Engineer: The target is a BppU N-terminal domain-containing protein, and the binder is a 74-residue minibinder.

Target sequence: MSSFKVPLKIDQGGTFQKVVTWKAGTPATPVDLTGCSALAHIRAKISSPTTLLELSTSDGTITLGDDAGTVTIAIDAETTAAITWTQAVYDLEIYFPDGTVRRLLSGTVTVSPEVTRD

Starting binder: GRRYRARARRSNAGLTLSMPLLDEDADEDDPDRVEYLTIHFNPNSPSDREQYRDSYRALREQARELGLPVEEED

Modelled complex:
């Protein structure tokens, strides 16, 4: 099952937001995400036992747009300021009410360091 | 043959890029059920404007290699 490759670039100390819309069919129609949940793990490597960041619908860092088909990742500035790593990988899974799991997004995560510090 | 005519799309007004799922597995796929992802960029973010330009360049190169048209919507 293929995922969309979407690299993420986080500016350390800034608010990060990424919005994507998932569509399918002919004509392309937003996928209804009502009742779904999402989970993304950011790790140094695929095999790393430690999660660098966990993003989810449960903690509000991922928001799903129901019948609009949107997936929004939002990480606040306090969290990005605390990031100590510069490169990672991630994937994002969508969990459907019927138990289906789709790995929708995957890619690299790079963190651009702050030059101006307090 | 079965050549889906998926299109990459760009909108400067919305600062978006849409691309098809680049997957050649035809046996498991319904040819009428192509998937697309639209990536939204914030025009008020210098970082997002830079990423938009880089992503569009990559999209054009990939579309050229695969013979996919790139359409503009404004």
């Amino acid at each position: 099952m293929s995922s969309f490759k979407v690299p993420l670039k986080i500016d350390q100390g800034g608010t990060f937001q990424k919005v994507v819309t998932w569509k399918a069919g002919t004509p392309a129609t937003p996928v209804d995400l009502t009742g779904c949940s999402a989970l993304a793990h950011i790790r140094a490597k695929i095999s790393s036992p430690t999660t660098l960041l966990e993003l989810s619908t449960s903690d509000g860092t991922i928001t799903l747009g129901d019948d609009a088909g949107t997936v929004t990742i939002a990480i606040d500035a306090e969290t990005t300021a605390a990031i100590t790593w510069t490169q990672a990988v991630y994937d994002l899974e969508i969990y459907f009410p019927d138990g289906t799991v789709r790995r929708l997004l995957s890619g690299t995560v790079t963190v651009s360091p702050e030059v101006t510090r307090d | 043959g079965r050549r889906y005519r998926a299109r990459a799309r760009r909108s400067n007004a919305g600062l978006t890029l849409s691309m098809p799922l680049l997957d050649e597995d035809a046996d498991e796929d319904d040819p009428d059920r192509v998937e697309y992802l639209t990536i939204h960029f914030n025009p008020n973010s210098p970082s997002d404007r830079e990423q938009y330009r880089d992503s569009y360049r990559a999209l054009r190169e990939q579309a050229r290699e695969l013979g996919l048209p790139v359409e503009e919507e404004d």

Where does the binder sit?

Analyst: On a site made of strands and nearby loops. Every structure and outcome here is computed, not measured. The binder's third strand, from Val34 to His40, pairs backbone to backbone with the target's Val19 to Gly25 stretch. Its side chains meet the target's Phe4, Val6, Val20, Trp22 and Leu105, while the binder's second strand and first helix add contacts near the target's N-terminus.

Engineer: What does Asp32Gly do? That binder loop residue only grazes the target's Gly25 and Thr26.

Analyst: The modelled interface is essentially unchanged, so the starting design remains the running best. Glycine makes no lasting contact, and the aspartate side chain probably contributes little.

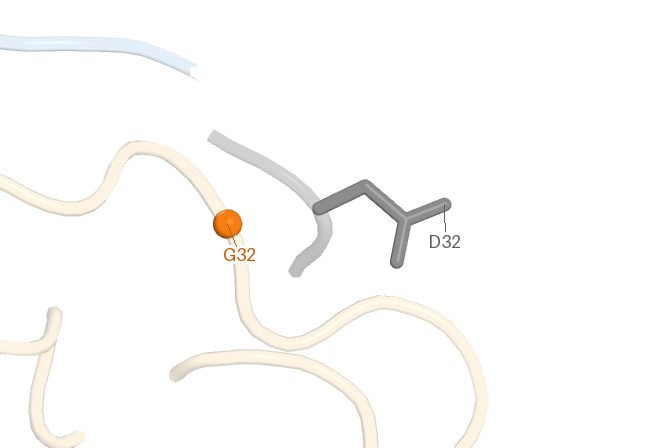
Asp32Gly, with the old binder overlaid on the new pose, the old side chain gray and the new residue orange; target residues, blue in close-ups, are too distant to appear. Here and below, any dashes link polar atoms that lie close in one sampled model; the text goes by what most predictions agree on, which may be fewer bonds.

Engineer: Binder Glu35 hydrogen-bonds to the target's Trp22 and forms a salt bridge with its Arg102. How does Glu35Pro fare?

Analyst: It is predicted to destabilize the complex and is dropped. Proline rests against target Ala24 but makes neither polar interaction. That loss may be the cost, along with proline's generally poor fit in strands.

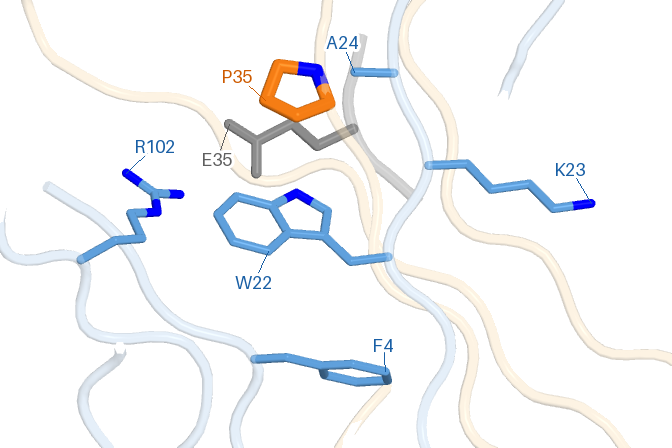
Glu35Pro beside target Trp22, Ala24 and Arg102.

Engineer: And Leu37Trp? The leucine sits among the target's Phe4, Val20, Trp22 and Leu105.

Analyst: The modelled interface deteriorates sharply, so leucine stays. Tryptophan keeps those neighbors and reaches target Leu104, but the binder shifts and its Glu35 loses the hydrogen bond to target Trp22. The double ring seems too bulky for this hydrophobic patch.

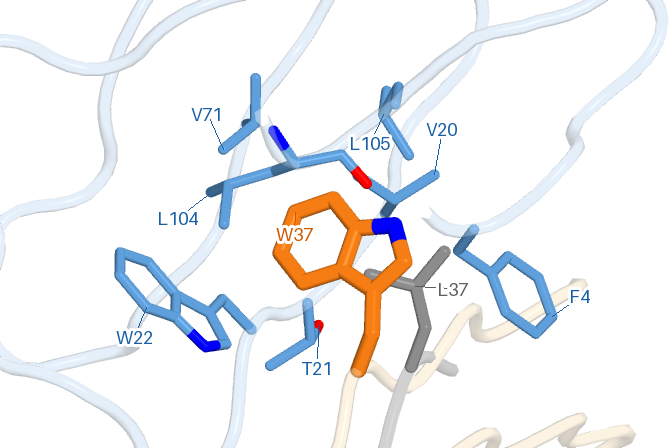
Leu37Trp among target Phe4, Val20, Trp22, Leu104 and Leu105.

Engineer: What about Leu37Tyr, in the same patch?

Analyst: It is computed to be strongly unfavorable and is discarded. Tyrosine touches target Phe4 and Leu104 but gives up Val20, Trp22 and Leu105. A flat ring with a polar tip probably cannot fill the space as leucine does.

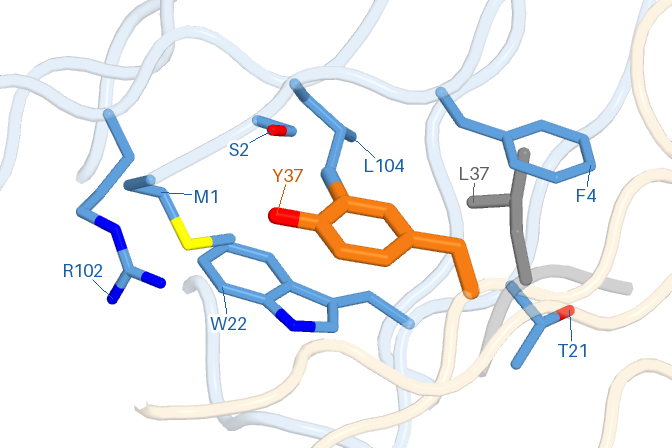
Leu37Tyr with target Phe4, Trp22 and Leu104.

Engineer: Binder Asp23, in a loop, touches and hydrogen-bonds to target Ser2. What happens with Asp23Lys?

Analyst: The modelled interface improves, and this variant becomes the running best. Lysine lies against target Met1. Elsewhere, binder Met19 meets target Phe4, binder Val34 meets target Gly25, and binder Pro31 gains a backbone hydrogen bond with target Thr26, although binder Glu35 loses its bond to target Trp22. The charge reversal may let the loop and strands settle better.

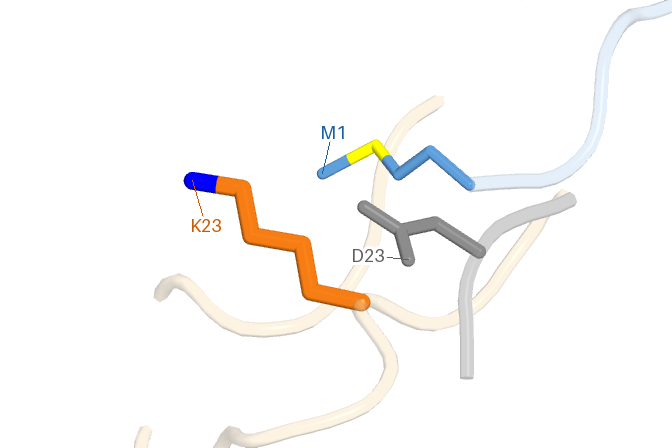
Asp23Lys near target Met1, with the old binder overlaid on the new pose.

Engineer: Binder Leu37 now touches target Leu104 as well as its earlier partners. What does Leu37Val give?

Analyst: It is predicted to destabilize the complex and is not kept. Valine retains the other partners but misses target Leu104, and binder Met19 leaves target Phe4. Valine suits strands, but it is probably too short to fill this patch.

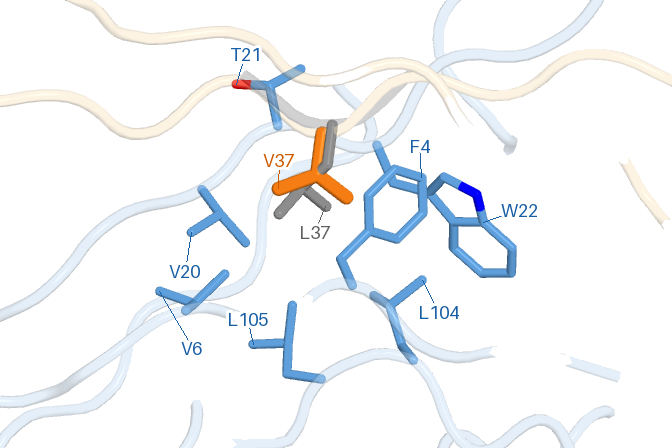
Leu37Val facing target Phe4, Val20, Trp22, Leu104 and Leu105.

Engineer: Binder Tyr36 pairs its backbone with target Lys23 and leans on target Ala28. How about Tyr36Trp?

Analyst: It is computed to be about neutral, so tyrosine stays. Tryptophan keeps the backbone bond but not the contact with Ala28, while binder Glu35 regains its bond to target Trp22. The backbone pairing may matter more here than the choice of ring.

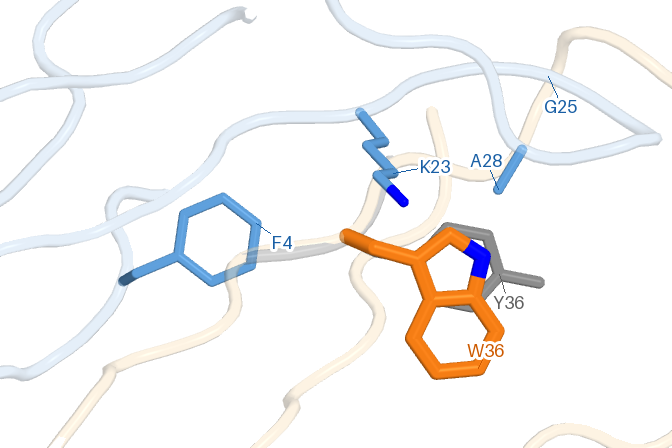
Tyr36Trp alongside target Lys23, Gly25 and Ala28.

Engineer: Thr16Ser changes a residue on the binder's second strand that has no stable target contact. What is the result?

Analyst: The modelled interface deteriorates, and threonine is retained. Serine makes no stable contact either, but binder Met19, Val34 and Leu37 each lose some packing. Direct contacts don't explain this; perhaps threonine's branched side chain helps hold the binder's sheet in shape.

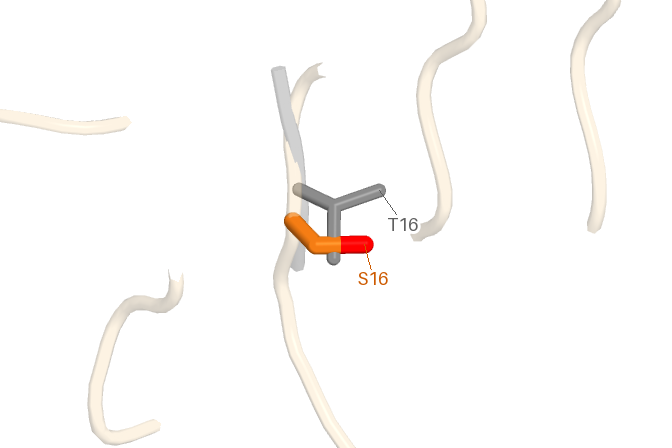
Thr16Ser, with no target residue near enough to draw.

Engineer: How does Leu37Met compare, in the patch around target Phe4 and Trp22?

Analyst: It is computed to be unfavorable and is set aside. Methionine keeps all of leucine's partners and adds target Thr21, yet the contacts that binder Met19, Pro31 and Val34 gained with Asp23Lys disappear. A longer, more flexible chain may reach more residues while seating the binder less well.

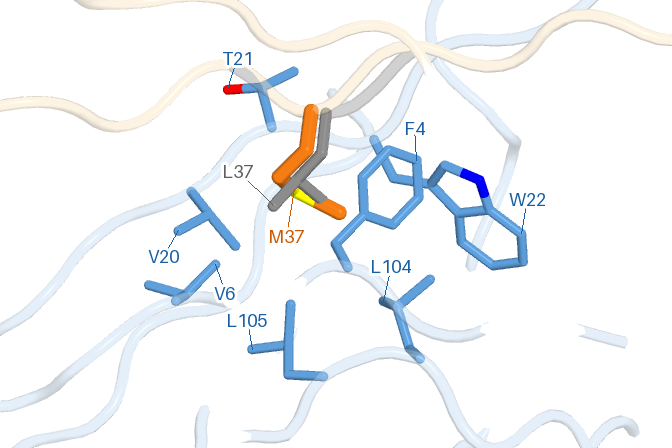
Leu37Met among target Phe4, Val20, Thr21, Trp22 and Leu105.

Engineer: Binder Glu24, in the loop, just brushes target Met1. What does Glu24Lys do?

Analyst: It is predicted to destabilize the complex, so glutamate remains. The lysine finds no steady partner, binder Met19 and Leu21 lose some packing, and binder Pro31 loses its backbone bond to target Thr26. The effect looks indirect, and suggests that positive charge does not help everywhere in this loop.

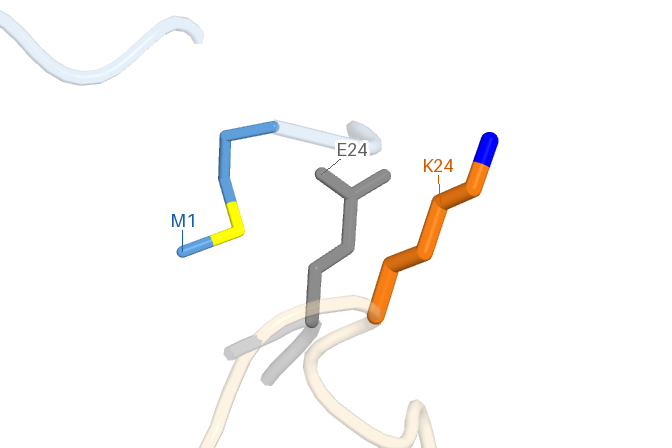
Glu24Lys near target Met1.

Engineer: And Lys23Ala, where the lysine lies against target Met1?

Analyst: The modelled interface deteriorates, and lysine is kept. Alanine still touches Met1, but binder Pro31 trades its backbone bond with target Thr26 for simple packing. Lysine's charge or length therefore seems to offer something beyond the removal of aspartate.

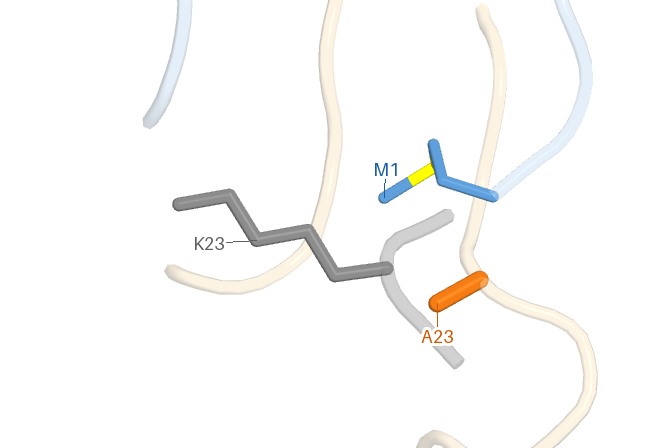
Lys23Ala next to target Met1.

Engineer: What about Tyr36Pro, at the position whose backbone pairs with target Lys23?

Analyst: It is predicted to destabilize the complex severely and is rejected. Proline touches target Lys23 and Ala28, but the backbone bond is gone, as are those from binder Val34 and Pro31. Proline has no amide hydrogen to donate, which likely unzips this end of the strand pairing.

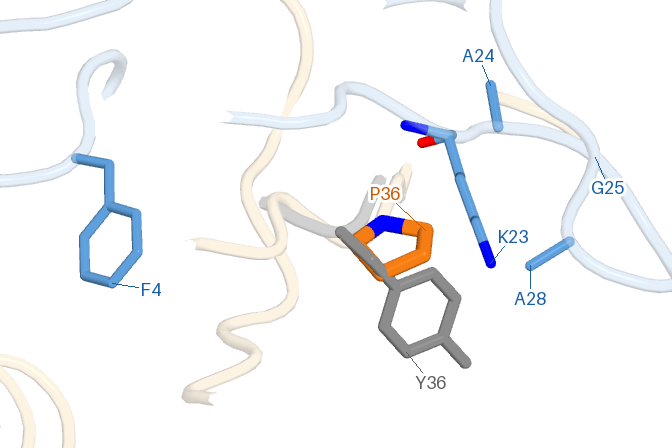
Tyr36Pro with target Lys23, Gly25 and Ala28.

Engineer: Binder His40 pairs its backbone with target Val19, contacts target Val19 and Val20, and hydrogen-bonds to target Thr21. How does His40Leu fare?

Analyst: It is computed to be highly unfavorable, so histidine stays. Leucine holds on to Val19 but loses Val20 and Thr21. Farther away, binder Pro31 and Val34 lose their backbone bonds. The position probably needs histidine's polar ring, whose hydrogen bond a hydrocarbon side chain cannot replace.

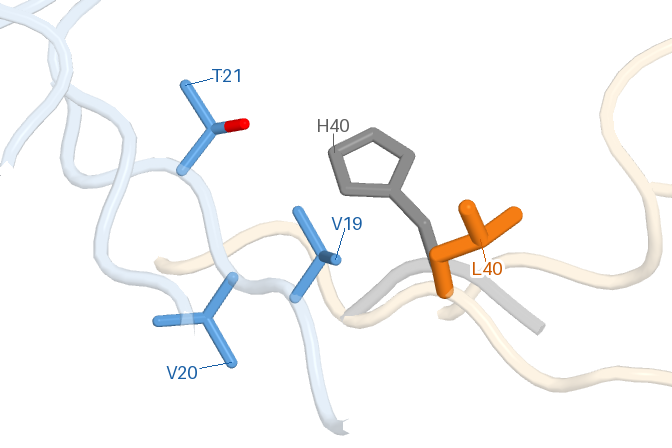
His40Leu opposite target Val19, Val20 and Thr21.

Engineer: Binder Val34 sits against target Gly25 and shares a backbone bond with it. What follows from Val34Asn?

Analyst: The modelled interface deteriorates greatly, and the running best is unchanged. Asparagine keeps the backbone bond and adds a hydrogen bond to target Thr26, but the packing against Gly25 goes, along with binder Pro31's bond to Thr26. Valine's shape and strand preference are probably worth more than the new polar contact.

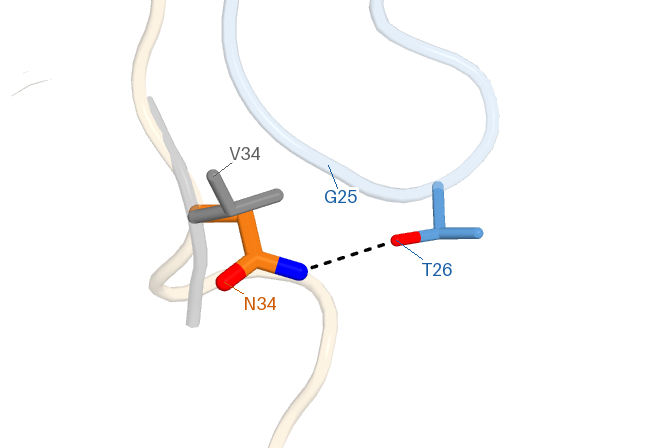
Val34Asn beside target Gly25 and Thr26.

Engineer: Binder Ile39, on the third strand, contacts target Val6 and Val20. What does Ile39Met do?

Analyst: It is predicted to stabilize the complex and joins Asp23Lys in the running best. Methionine touches the same valines, while binder His40 loses its backbone bond and packing with target Val19, and binder Leu37 leaves target Leu104. The contacts don't explain the gain, though a flexible chain might fit the valines more comfortably.

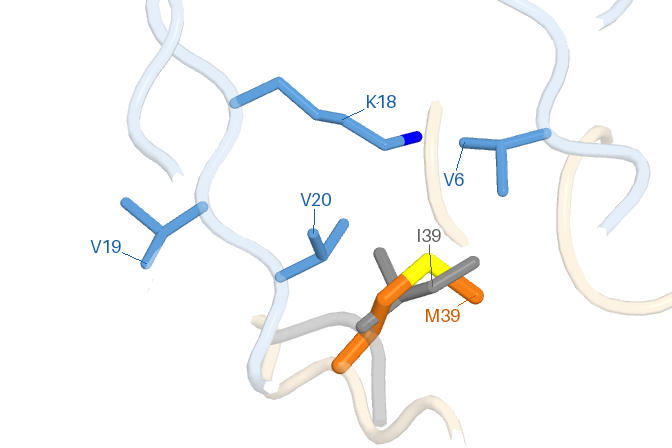
Ile39Met with target Val6, Lys18, Val19 and Val20.

Engineer: In this running best, binder Lys23 has no persistent target contact. What about Lys23Glu?

Analyst: It is computed to be strongly unfavorable and is dropped. Glutamate only skims target Met1 and Ser2. With lysine preferred over aspartate, alanine and glutamate, charge is a plausible cause, but no contact at this position accounts for so large an effect.

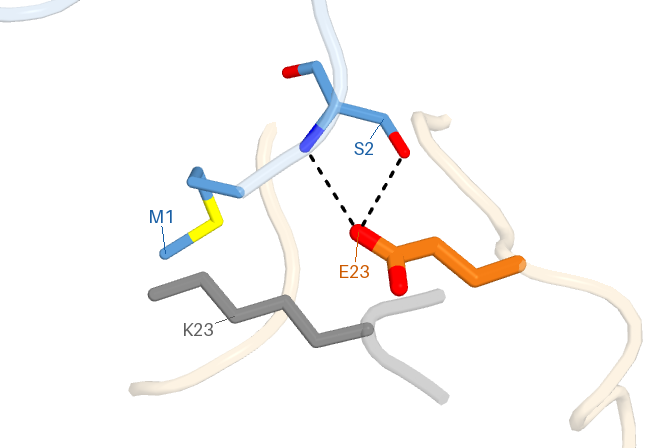
Lys23Glu near target Met1 and Ser2, with the old binder overlaid on the new pose.

Engineer: Binder Met19, on the second strand, rests on target Phe4. How does Met19Ala turn out?

Analyst: The modelled interface deteriorates sharply, so methionine stays. Alanine scarcely reaches Phe4, and binder Val34 loses its packing against target Gly25. A long nonpolar side chain is likely needed to cover the phenyl ring from this strand.

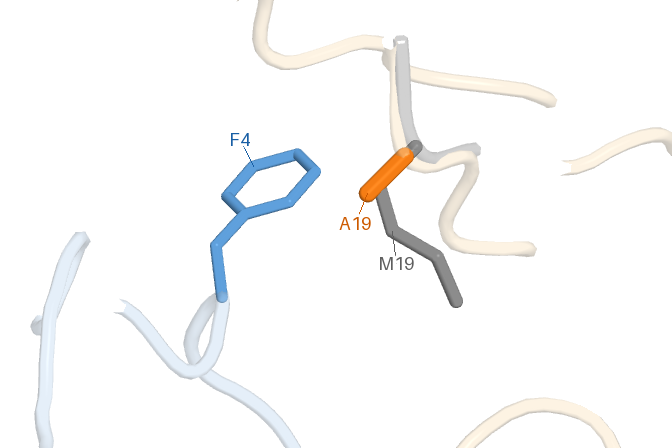
Met19Ala facing target Phe4.

Engineer: Which design comes out best overall?

Analyst: The Asp23Lys/Ile39Met variant. It is computed to be far more favorable than the start, and its interface is predicted with confidence.

Final binder: GRRYRARARRSNAGLTLSMPLLKEDADEDDPDRVEYLTMHFNPNSPSDREQYRDSYRALREQARELGLPVEEED

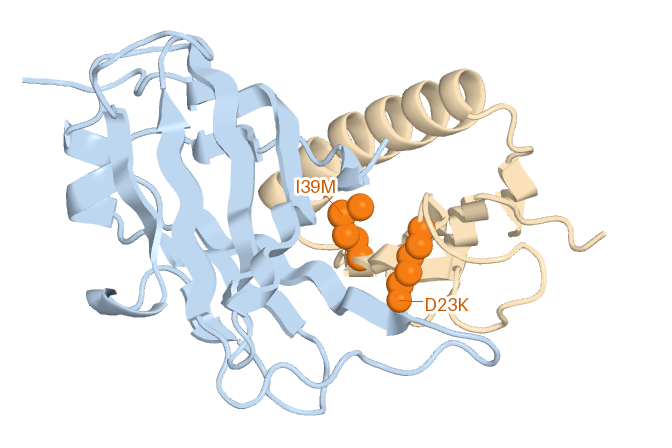
The final complex, with the target pale blue, the binder pale orange, and binder Lys23 and Met39 as orange spheres.

Engineer: So what does this target want from a binder?

Analyst: The predictions favor a strand that pairs with the target's backbone, through binder Val34, Tyr36 and Thr38 opposite target Gly25, Lys23 and Thr21. Beside it they favor well-fitted nonpolar side chains: leucine at binder position 37 for the patch around target Phe4 and Trp22, methionine at 39 against target Val6 and Val20, and methionine at 19 over Phe4.

Around that core, they prefer the binder to have valine at 34, glutamate at 35 for target Trp22 and Arg102, and histidine at 40. Position 36 accepts tyrosine or tryptophan. Binder Lys23, Glu24 and Thr16 are also preferred, despite little direct contact.

They disfavor proline at 35 or 36, aromatic, shorter or more flexible replacements at 37, asparagine at 34, leucine at 40, an acidic residue at 23, and trimming position 19 to alanine.